The starting design is a 68-residue helical minibinder, modeled against the largely helical surface of a leucine rich repeat variant protein from Sulfurovum.

Target sequence: MNTDALVLLQDDNTSADILDQLSTDENPFVRVRVAAHMNTSAETLVKLSQDEIPLVKQFVAEHLNTPVDTLVELSQDSDFSYWIAGNPNTPLEILTELSKHEDENVRSSLAVNPSIPGEILDQLMIDENEDVRAAVMKNPVIQAKTGK

Starting binder sequence: MSELELEMLKFFKKYAGRYAEPKHKIPDKPRSEFTPEEFEELRRATREFFEENPELLEAMKREVAARQ

In silico complex, binder last:
């Protein structure tokens, strides 16, 4: 195991090529940190989306560089619905399904998604759950419209 | 507190606390600012996370032992 791996993973400027090399490390803490790193490439995230460690896949579902097809694949597992709902790149079809999700935590994550379609946001304004309605009021789109 | 538990707490707070448990309210502030009650909650949440993720626990044990 490369003893310098943790130093590289703490450096926000570490290149995507180095992160890709670290993505196959036998140490699961290295792989988790690669999935969490902002510079990790789309190609590396595709590989990590199939990692055996659920926390690695959770960071992939949240990551801004994760390809749409990978987000779609991860969305089929309800364990990741929370992070998929909050990802700006998640497609409309999936966001529509998540707006009807039975877990209010998933709907709350959707309510603060910065790319949420306005029709879905309007539906969440009258959601049965008070925490979901509160989350809608925190969304910057709503804050700009209400002047709050 | 053992070095192992300290490393587990540091990892959980940085990477796993937001994602692992809606039932555990872990404050978003430095550990030095935690009340004793908040710190006990962090310890409990950390323990539960690693019990559910034994591969991560074993890897942490190896890393701490390697520092010896």
């Amino acid at each position: 195991m490369n003893t310098d791996a943790l130093v590289l993973l703490q450096d926000d400027n570490t290149s995507a090529d180095i992160l890709d090399q670290l993505s196959t490390d036998e140490n699961p803490f290295v792989r988790v940190r690669v999935a969490a790193h902002m510079n990790t490439s789309a190609e590396t995230l595709v590989k990590l989306s199939q990692d055996e460690i659920p926390l690695v896949k959770q960071f992939v579902a949240e990551h801004l560089n994760t390809p749409v097809d990978t987000l779609v694949e991860l969305s089929q597992d309800s364990d990741f619905s929370y992070w998929i709902a909050g990802n700006p790149n998640t497609p409309l079809e999936i966001l529509t399904e998540l707006s009807k999700h039975e877990d209010e935590n998933v709907r709350s994550s959707l309510a603060v998604n910065p790319s949420i379609p306005g029709e879905i946001l309007d539906q969440l304004m009258i959601d049965e759950n008070e925490d979901v309605r509160a989350a809608v009021m925190k969304n910057p789109v709503i804050q700009a419209k209400t002047g709050k | 507190m053992s070095e192992l538990e300290l490393e587990m707490l540091k990892f959980f707070k940085k990477y796993a606390g937001r994602y692992a448990e809606p039932k555990h309210k872990i404050p978003d502030k430095p550990r030095s600012e935690f009340t004793p009650e908040e710190f006990e909650e962090l310890r409990r949440a950390t323990r539960e996370f690693f019990e559910e993720n034994p591969e991560l626990l074993e890897a942490m044990k190896r890393e701490v032992a390697a520092r010896q």

Binder Phe11, Phe50, Leu56, Ala59 and Met60 gather around target Phe29. Binder Tyr15 rests on target Arg33, Ala36 and Phe59, and binder Tyr19 on target Gln58 and Trp83. All structures and binding effects are computational estimates, and none has been tested experimentally. Mutations are always in the binder, and each mutant is compared with the incumbent, the best design so far.

Glu63→Ile replaces a helix 4 side chain that hydrogen-bonds to target Asn27. The mutant underperforms in silico and has no reliable pose. Isoleucine cannot form that bond, and its branched shape may suit the helix poorly.

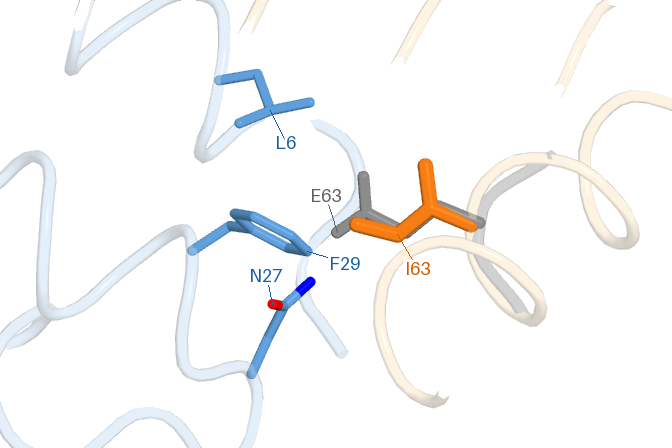
Glu63→Ile overlaid on the earlier pose near target Asn27 and Phe29, with the old side chain gray, the new one orange and target residues blue. These views use one predicted model apiece and draw its polar contacts as dashes; the text goes by what most predictions agree on, which may be fewer bonds.

Tyr19→Arg/Ala59→Ile/Glu63→Leu alters the binder's contacts with target Gln58 and Trp83, Pro28 and Phe29, and Asn27, respectively. Predicted binding is reduced, and the placement becomes uncertain. Loss of the ring, crowding at position 59 or loss of the hydrogen bond could each contribute.

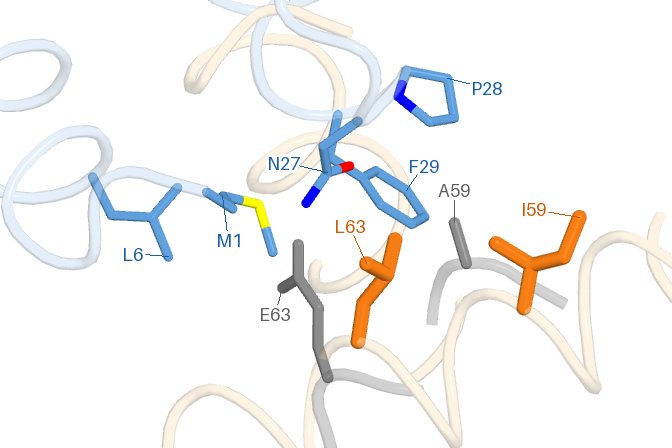
Ala59→Ile/Glu63→Leu overlaid on the earlier pose near target Asn27, Pro28 and Phe29.

Pro22→Glu changes a helix 2 residue that grazes target Asn105. Predicted binding is essentially unchanged, so the starting design stays. The glutamate lies against target Tyr82, and binder Phe49 and Leu56 gain packing on target Leu55, without evident benefit.

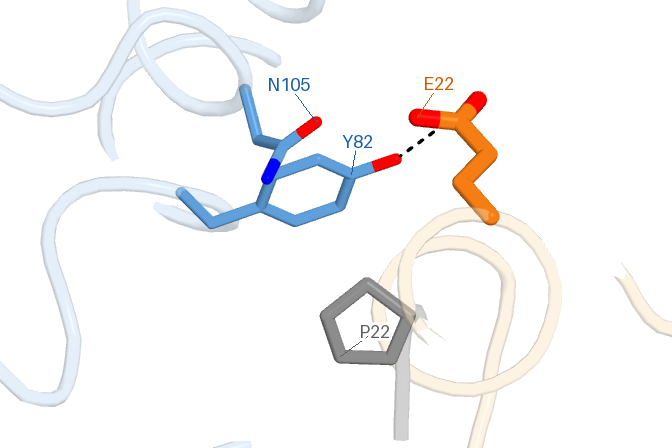
Pro22→Glu with target Tyr82 and Asn105.

Tyr19→Arg/Pro22→Leu/Phe50→Tyr changes the ring on target Trp83, the proline near target Asn105 and a ring on target Phe29. It scores below the incumbent, with no dependable binding mode. Arg19 again accompanies a decline, though never as a lone mutation.

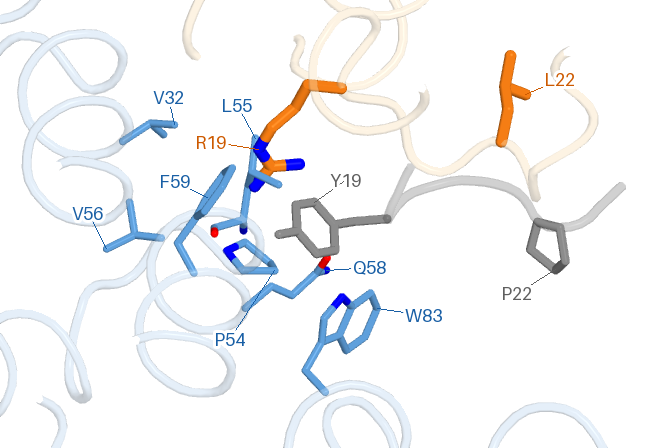
Tyr19→Arg/Pro22→Leu overlaid on the earlier pose near target Gln58, Phe59 and Trp83.

Arg43→Glu reverses a helix 3 charge that has no persistent target contact. The mutant scores about level with the incumbent and is not retained. Glu43 also stays clear of the target, which probably explains the indifference.

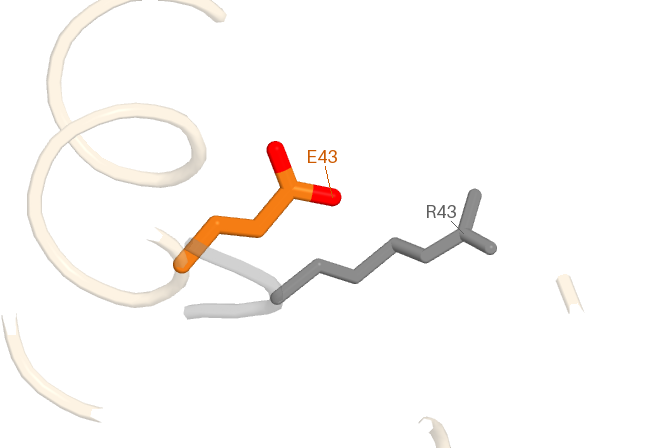
Arg43→Glu, with no target residue near enough to draw.

Met60→Gln puts a polar side chain where methionine meets target Phe29. Predicted binding is about the same, and methionine stays. Glutamine still leans on the ring, suggesting that a flexible chain of similar length suffices.

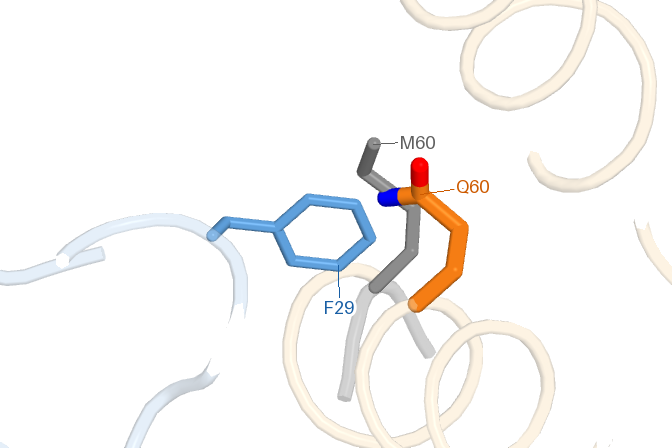
Met60→Gln with target Phe29.

Phe11→Leu/Phe50→Arg/Glu63→Ala removes two rings from target Phe29, along with the bond to target Asn27. The combination is predicted to diminish binding and leaves the pose unresolved. Stripping aromatic cover from a hydrophobic patch is a plausible cause, although Glu63 is also sensitive to replacement.

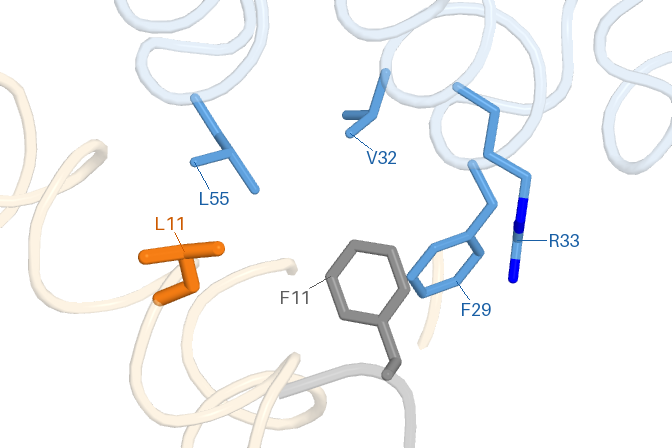
Phe11→Leu overlaid on the earlier pose near target Phe29, Val32 and Leu55.

In Phe11→Ile/Phe49→Trp/Leu56→Phe, the original residues touch target Phe29, Val32 and Leu55 (Phe11), Leu55 lightly (Phe49), and Pro28, Phe29 and Ile53 (Leu56). This mutant underperforms in silico, lacking a credible pose. All the replacements are hydrophobic, so shape probably matters as well as nonpolar character.

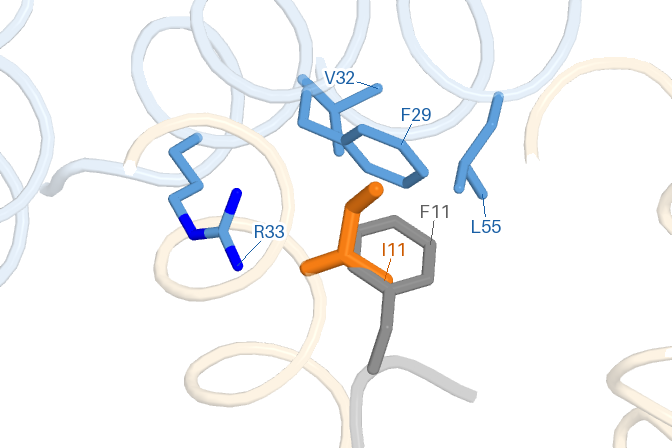
Phe11→Ile overlaid on the earlier pose near target Phe29, Val32 and Leu55.

Phe11→Leu/Pro22→Asn/Asn53→Phe changes the helix 1 ring on target Phe29 and two residues that brush target Asn105 and Pro54. Predicted binding falls, and no trustworthy complex emerges. Phe11 has the most packing to lose, but its role is not isolated.

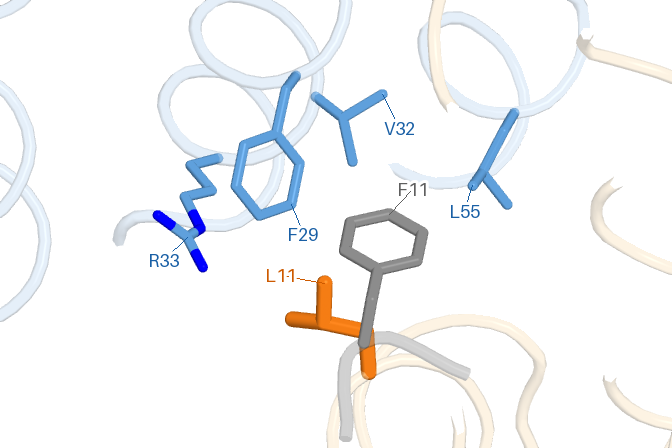
Phe11→Leu with target Phe29, Val32 and Leu55.

Phe11→Leu/Asn53→Thr/Ala59→Gly alters the same ring, the loop residue near target Pro54 and the methyl group on target Pro28 and Phe29. It scores below the incumbent and docks ambiguously. Leucine may underfill the site, while glycine may loosen helix 4.

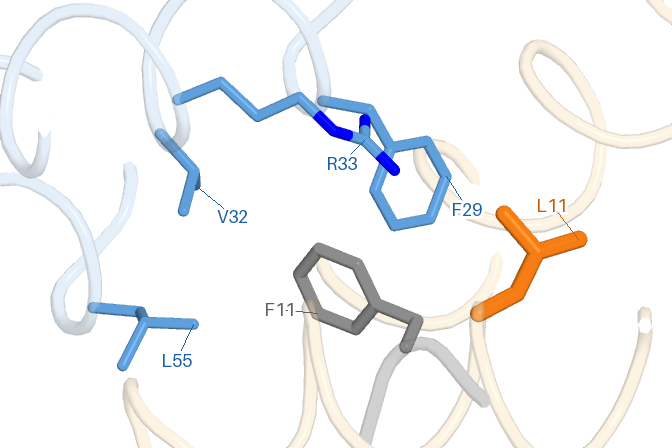
Phe11→Leu overlaid on the earlier pose near target Phe29, Arg33 and Leu55.

Met8→Gln/Lys10→Glu/Tyr19→Glu changes two helix 1 residues without lasting target contacts and the tyrosine on target Gln58 and Trp83. Predicted binding is reduced, with no well-defined pose. Position 19 is the likeliest cause, since glutamate removes the ring and brings negative charge near target Glu62.

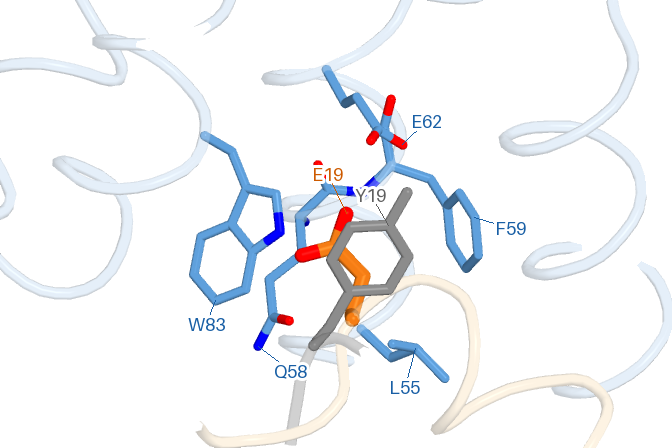
Tyr19→Glu overlaid on the earlier pose near target Gln58, Glu62 and Trp83.

Phe11→Trp/Arg18→Glu/Phe50→His replaces two rings on target Phe29 and an arginine salt-bridged to target Glu62. The mutant underperforms in silico, and its placement is unreliable. Charge repulsion and ill-fitting rings are both possible explanations.

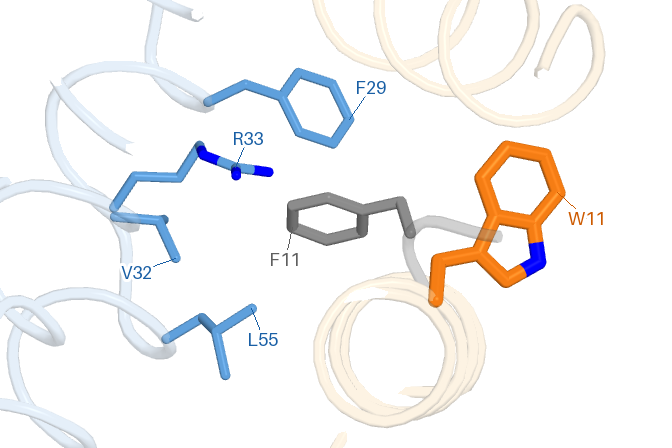
Phe11→Trp with target Phe29, Val32 and Leu55.

Glu55→Val/Ala59→Met/Glu63→Asn runs along helix 4. Binder Glu55 touches target Ile53 near the like-charged target Glu52, while the other two meet target Pro28, Phe29 and Asn27. Predicted binding drops, without a settled pose. Any relief of repulsion may be outweighed by bulk at position 59 or shorter reach at 63.

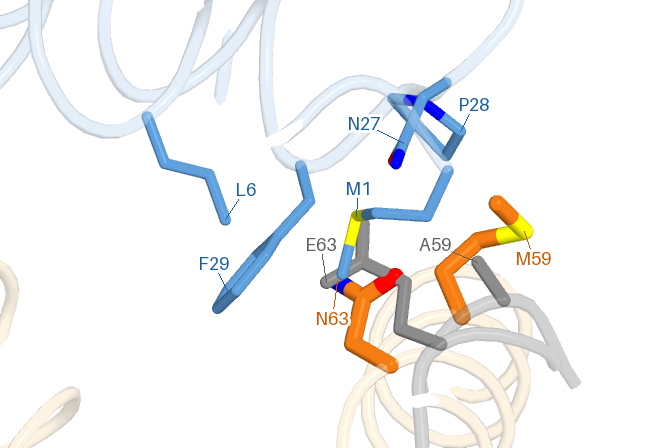
Ala59→Met/Glu63→Asn overlaid on the earlier pose near target Asn27, Pro28 and Phe29.

Pro22→Glu/Glu52→Val/Glu55→Ala changes the proline near target Asn105, a helix 3 glutamate with no stable contact, and the glutamate beside target Glu52. The mutant scores far above the starting design and becomes the incumbent. Binder Glu22 hydrogen-bonds to target Tyr82, Val52 skims target Pro54, and Ala55 lightly meets target Pro28 and Ile53. Binder Tyr19 gains packing on target Tyr82 and Asn105 and a hydrogen bond to target Asp103, while Arg18 loses its salt bridge. Because Pro22→Glu alone was neutral, removing acidic groups near a hydrophobic, partly acidic surface probably contributes.

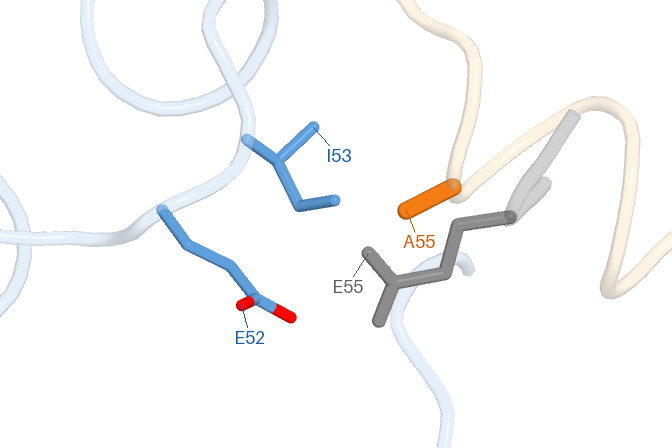
Glu55→Ala with target Glu52 and Ile53.

Ala20→Glu/Glu21→Lys/Arg62→Glu alters binder residues that have no sustained target contact. Predicted binding is sharply reduced. The replacements make none either; binder Arg18 regains its bridge to target Glu62, and binder Glu63 loses the packing it has on target Phe29 in the incumbent. These shifts do not readily explain so large a decline.

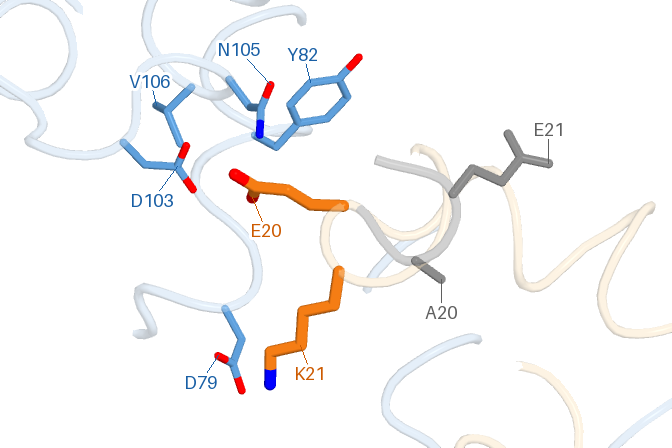
Ala20→Glu/Glu21→Lys, with the old binder overlaid on the new pose, near target Asp79, Tyr82 and Asp103.

Val52→Glu restores the original residue where valine lightly touches target Pro54. The mutant scores far below the incumbent and has no convincing pose. This isolates Val52 as important in this background, perhaps because a carboxylate is poorly accommodated beside the nonpolar proline.

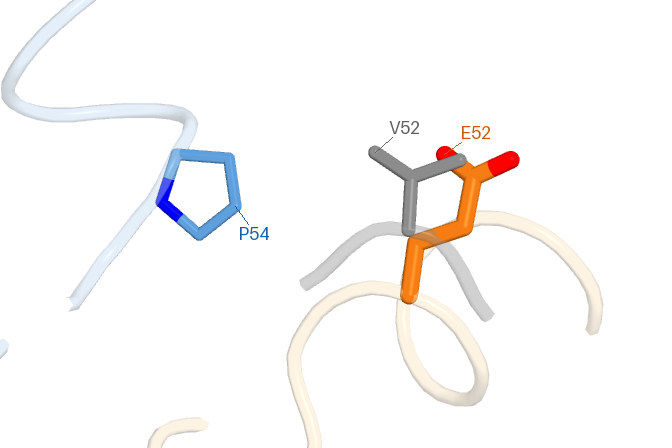
Val52→Glu with target Pro54.

Ala20→Tyr enlarges a helix 2 residue that makes no regular target contact. It is predicted to boost binding greatly and becomes the incumbent. The tyrosine just reaches target Trp83, and binder Asn53 gains packing on target Leu55. These modest contacts do not fully account for the gain.

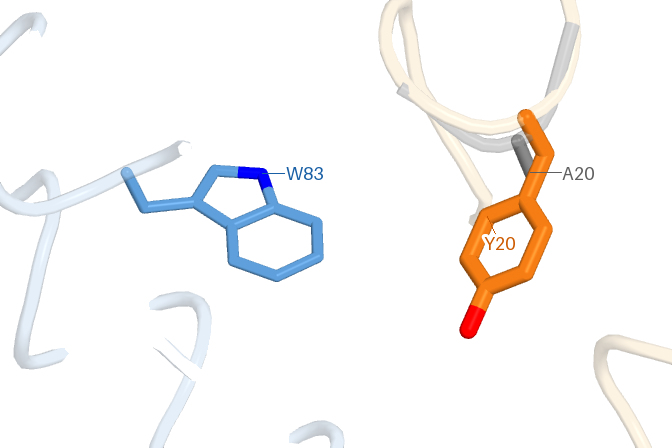
Ala20→Tyr with target Trp83.

Tyr20→Phe removes the hydroxyl from the ring grazing target Trp83. Predicted binding falls steeply, and the pose becomes uncertain. A ring alone is evidently insufficient. The hydroxyl may suit a partly exposed site, but no hydrogen bond to the target explains the preference.

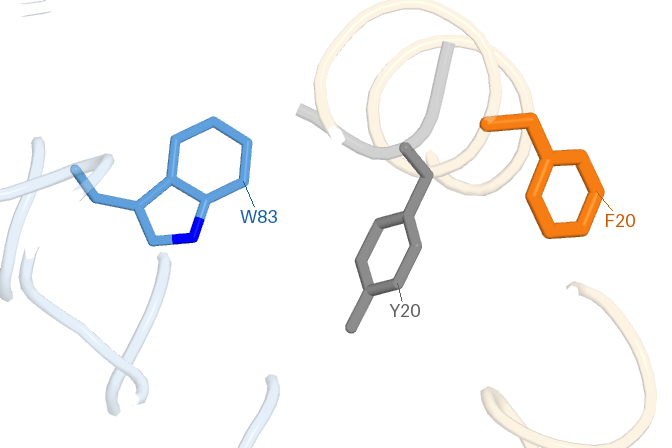
Tyr20→Phe with target Trp83.

Leu6→Arg/Tyr15→Trp/Phe34→Leu changes two residues without steady target contacts and a tyrosine that hydrogen-bonds to target Arg33 while resting against it and target Phe59. The mutant outperforms the incumbent in silico and replaces it. Trp15 keeps the packing without the hydrogen bond, and Arg6 and Leu34 remain off the interface. The broader indole may cover the arginine and phenylalanine better, although its contribution is not isolated.

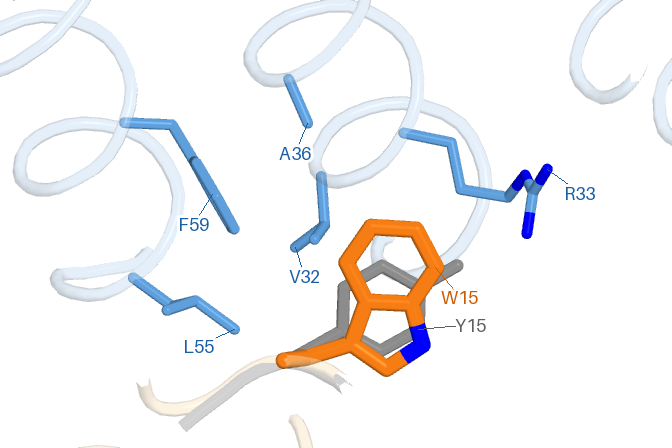
Tyr15→Trp with target Arg33 and Phe59.

The best design overall therefore carries Leu6→Arg/Tyr15→Trp/Ala20→Tyr/Pro22→Glu/Phe34→Leu/Glu52→Val/Glu55→Ala. It scores far above the starting design, and its interface is modeled with confidence.

Final binder sequence: MSELEREMLKFFKKWAGRYYEEKHKIPDKPRSELTPEEFEELRRATREFFEVNPALLEAMKREVAARQ

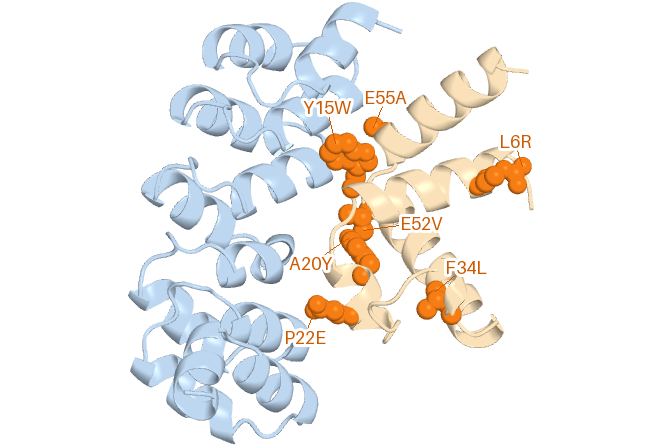
The final complex, with the target pale blue, the binder pale orange and side chains that differ from the start as orange spheres.

The predictions favor close hydrophobic packing over target Pro28, Phe29, Ile53 and Leu55, supplied by binder Phe11, Phe49, Leu56 and a small Ala59. Position 60 accepts methionine or glutamine, while position 63 favors its glutamate. Along the adjoining surface they favor large aromatics: binder Trp15 on target Arg33 and Phe59, Tyr19 among target Tyr82, Trp83 and Asn105 with a hydrogen bond to target Asp103, and Tyr20 near target Trp83. Binder Glu22 adds a hydrogen bond to target Tyr82. Near target Ile53 and Pro54, the preference is for compact nonpolar residues, as with binder Val52 and Ala55.

The predictions most clearly disfavor glutamate at binder position 52, phenylalanine at 20 and isoleucine at 63. Replacing binder Phe11, Tyr19, Phe50 or Ala59 also appears risky, although that evidence comes only from combined mutations.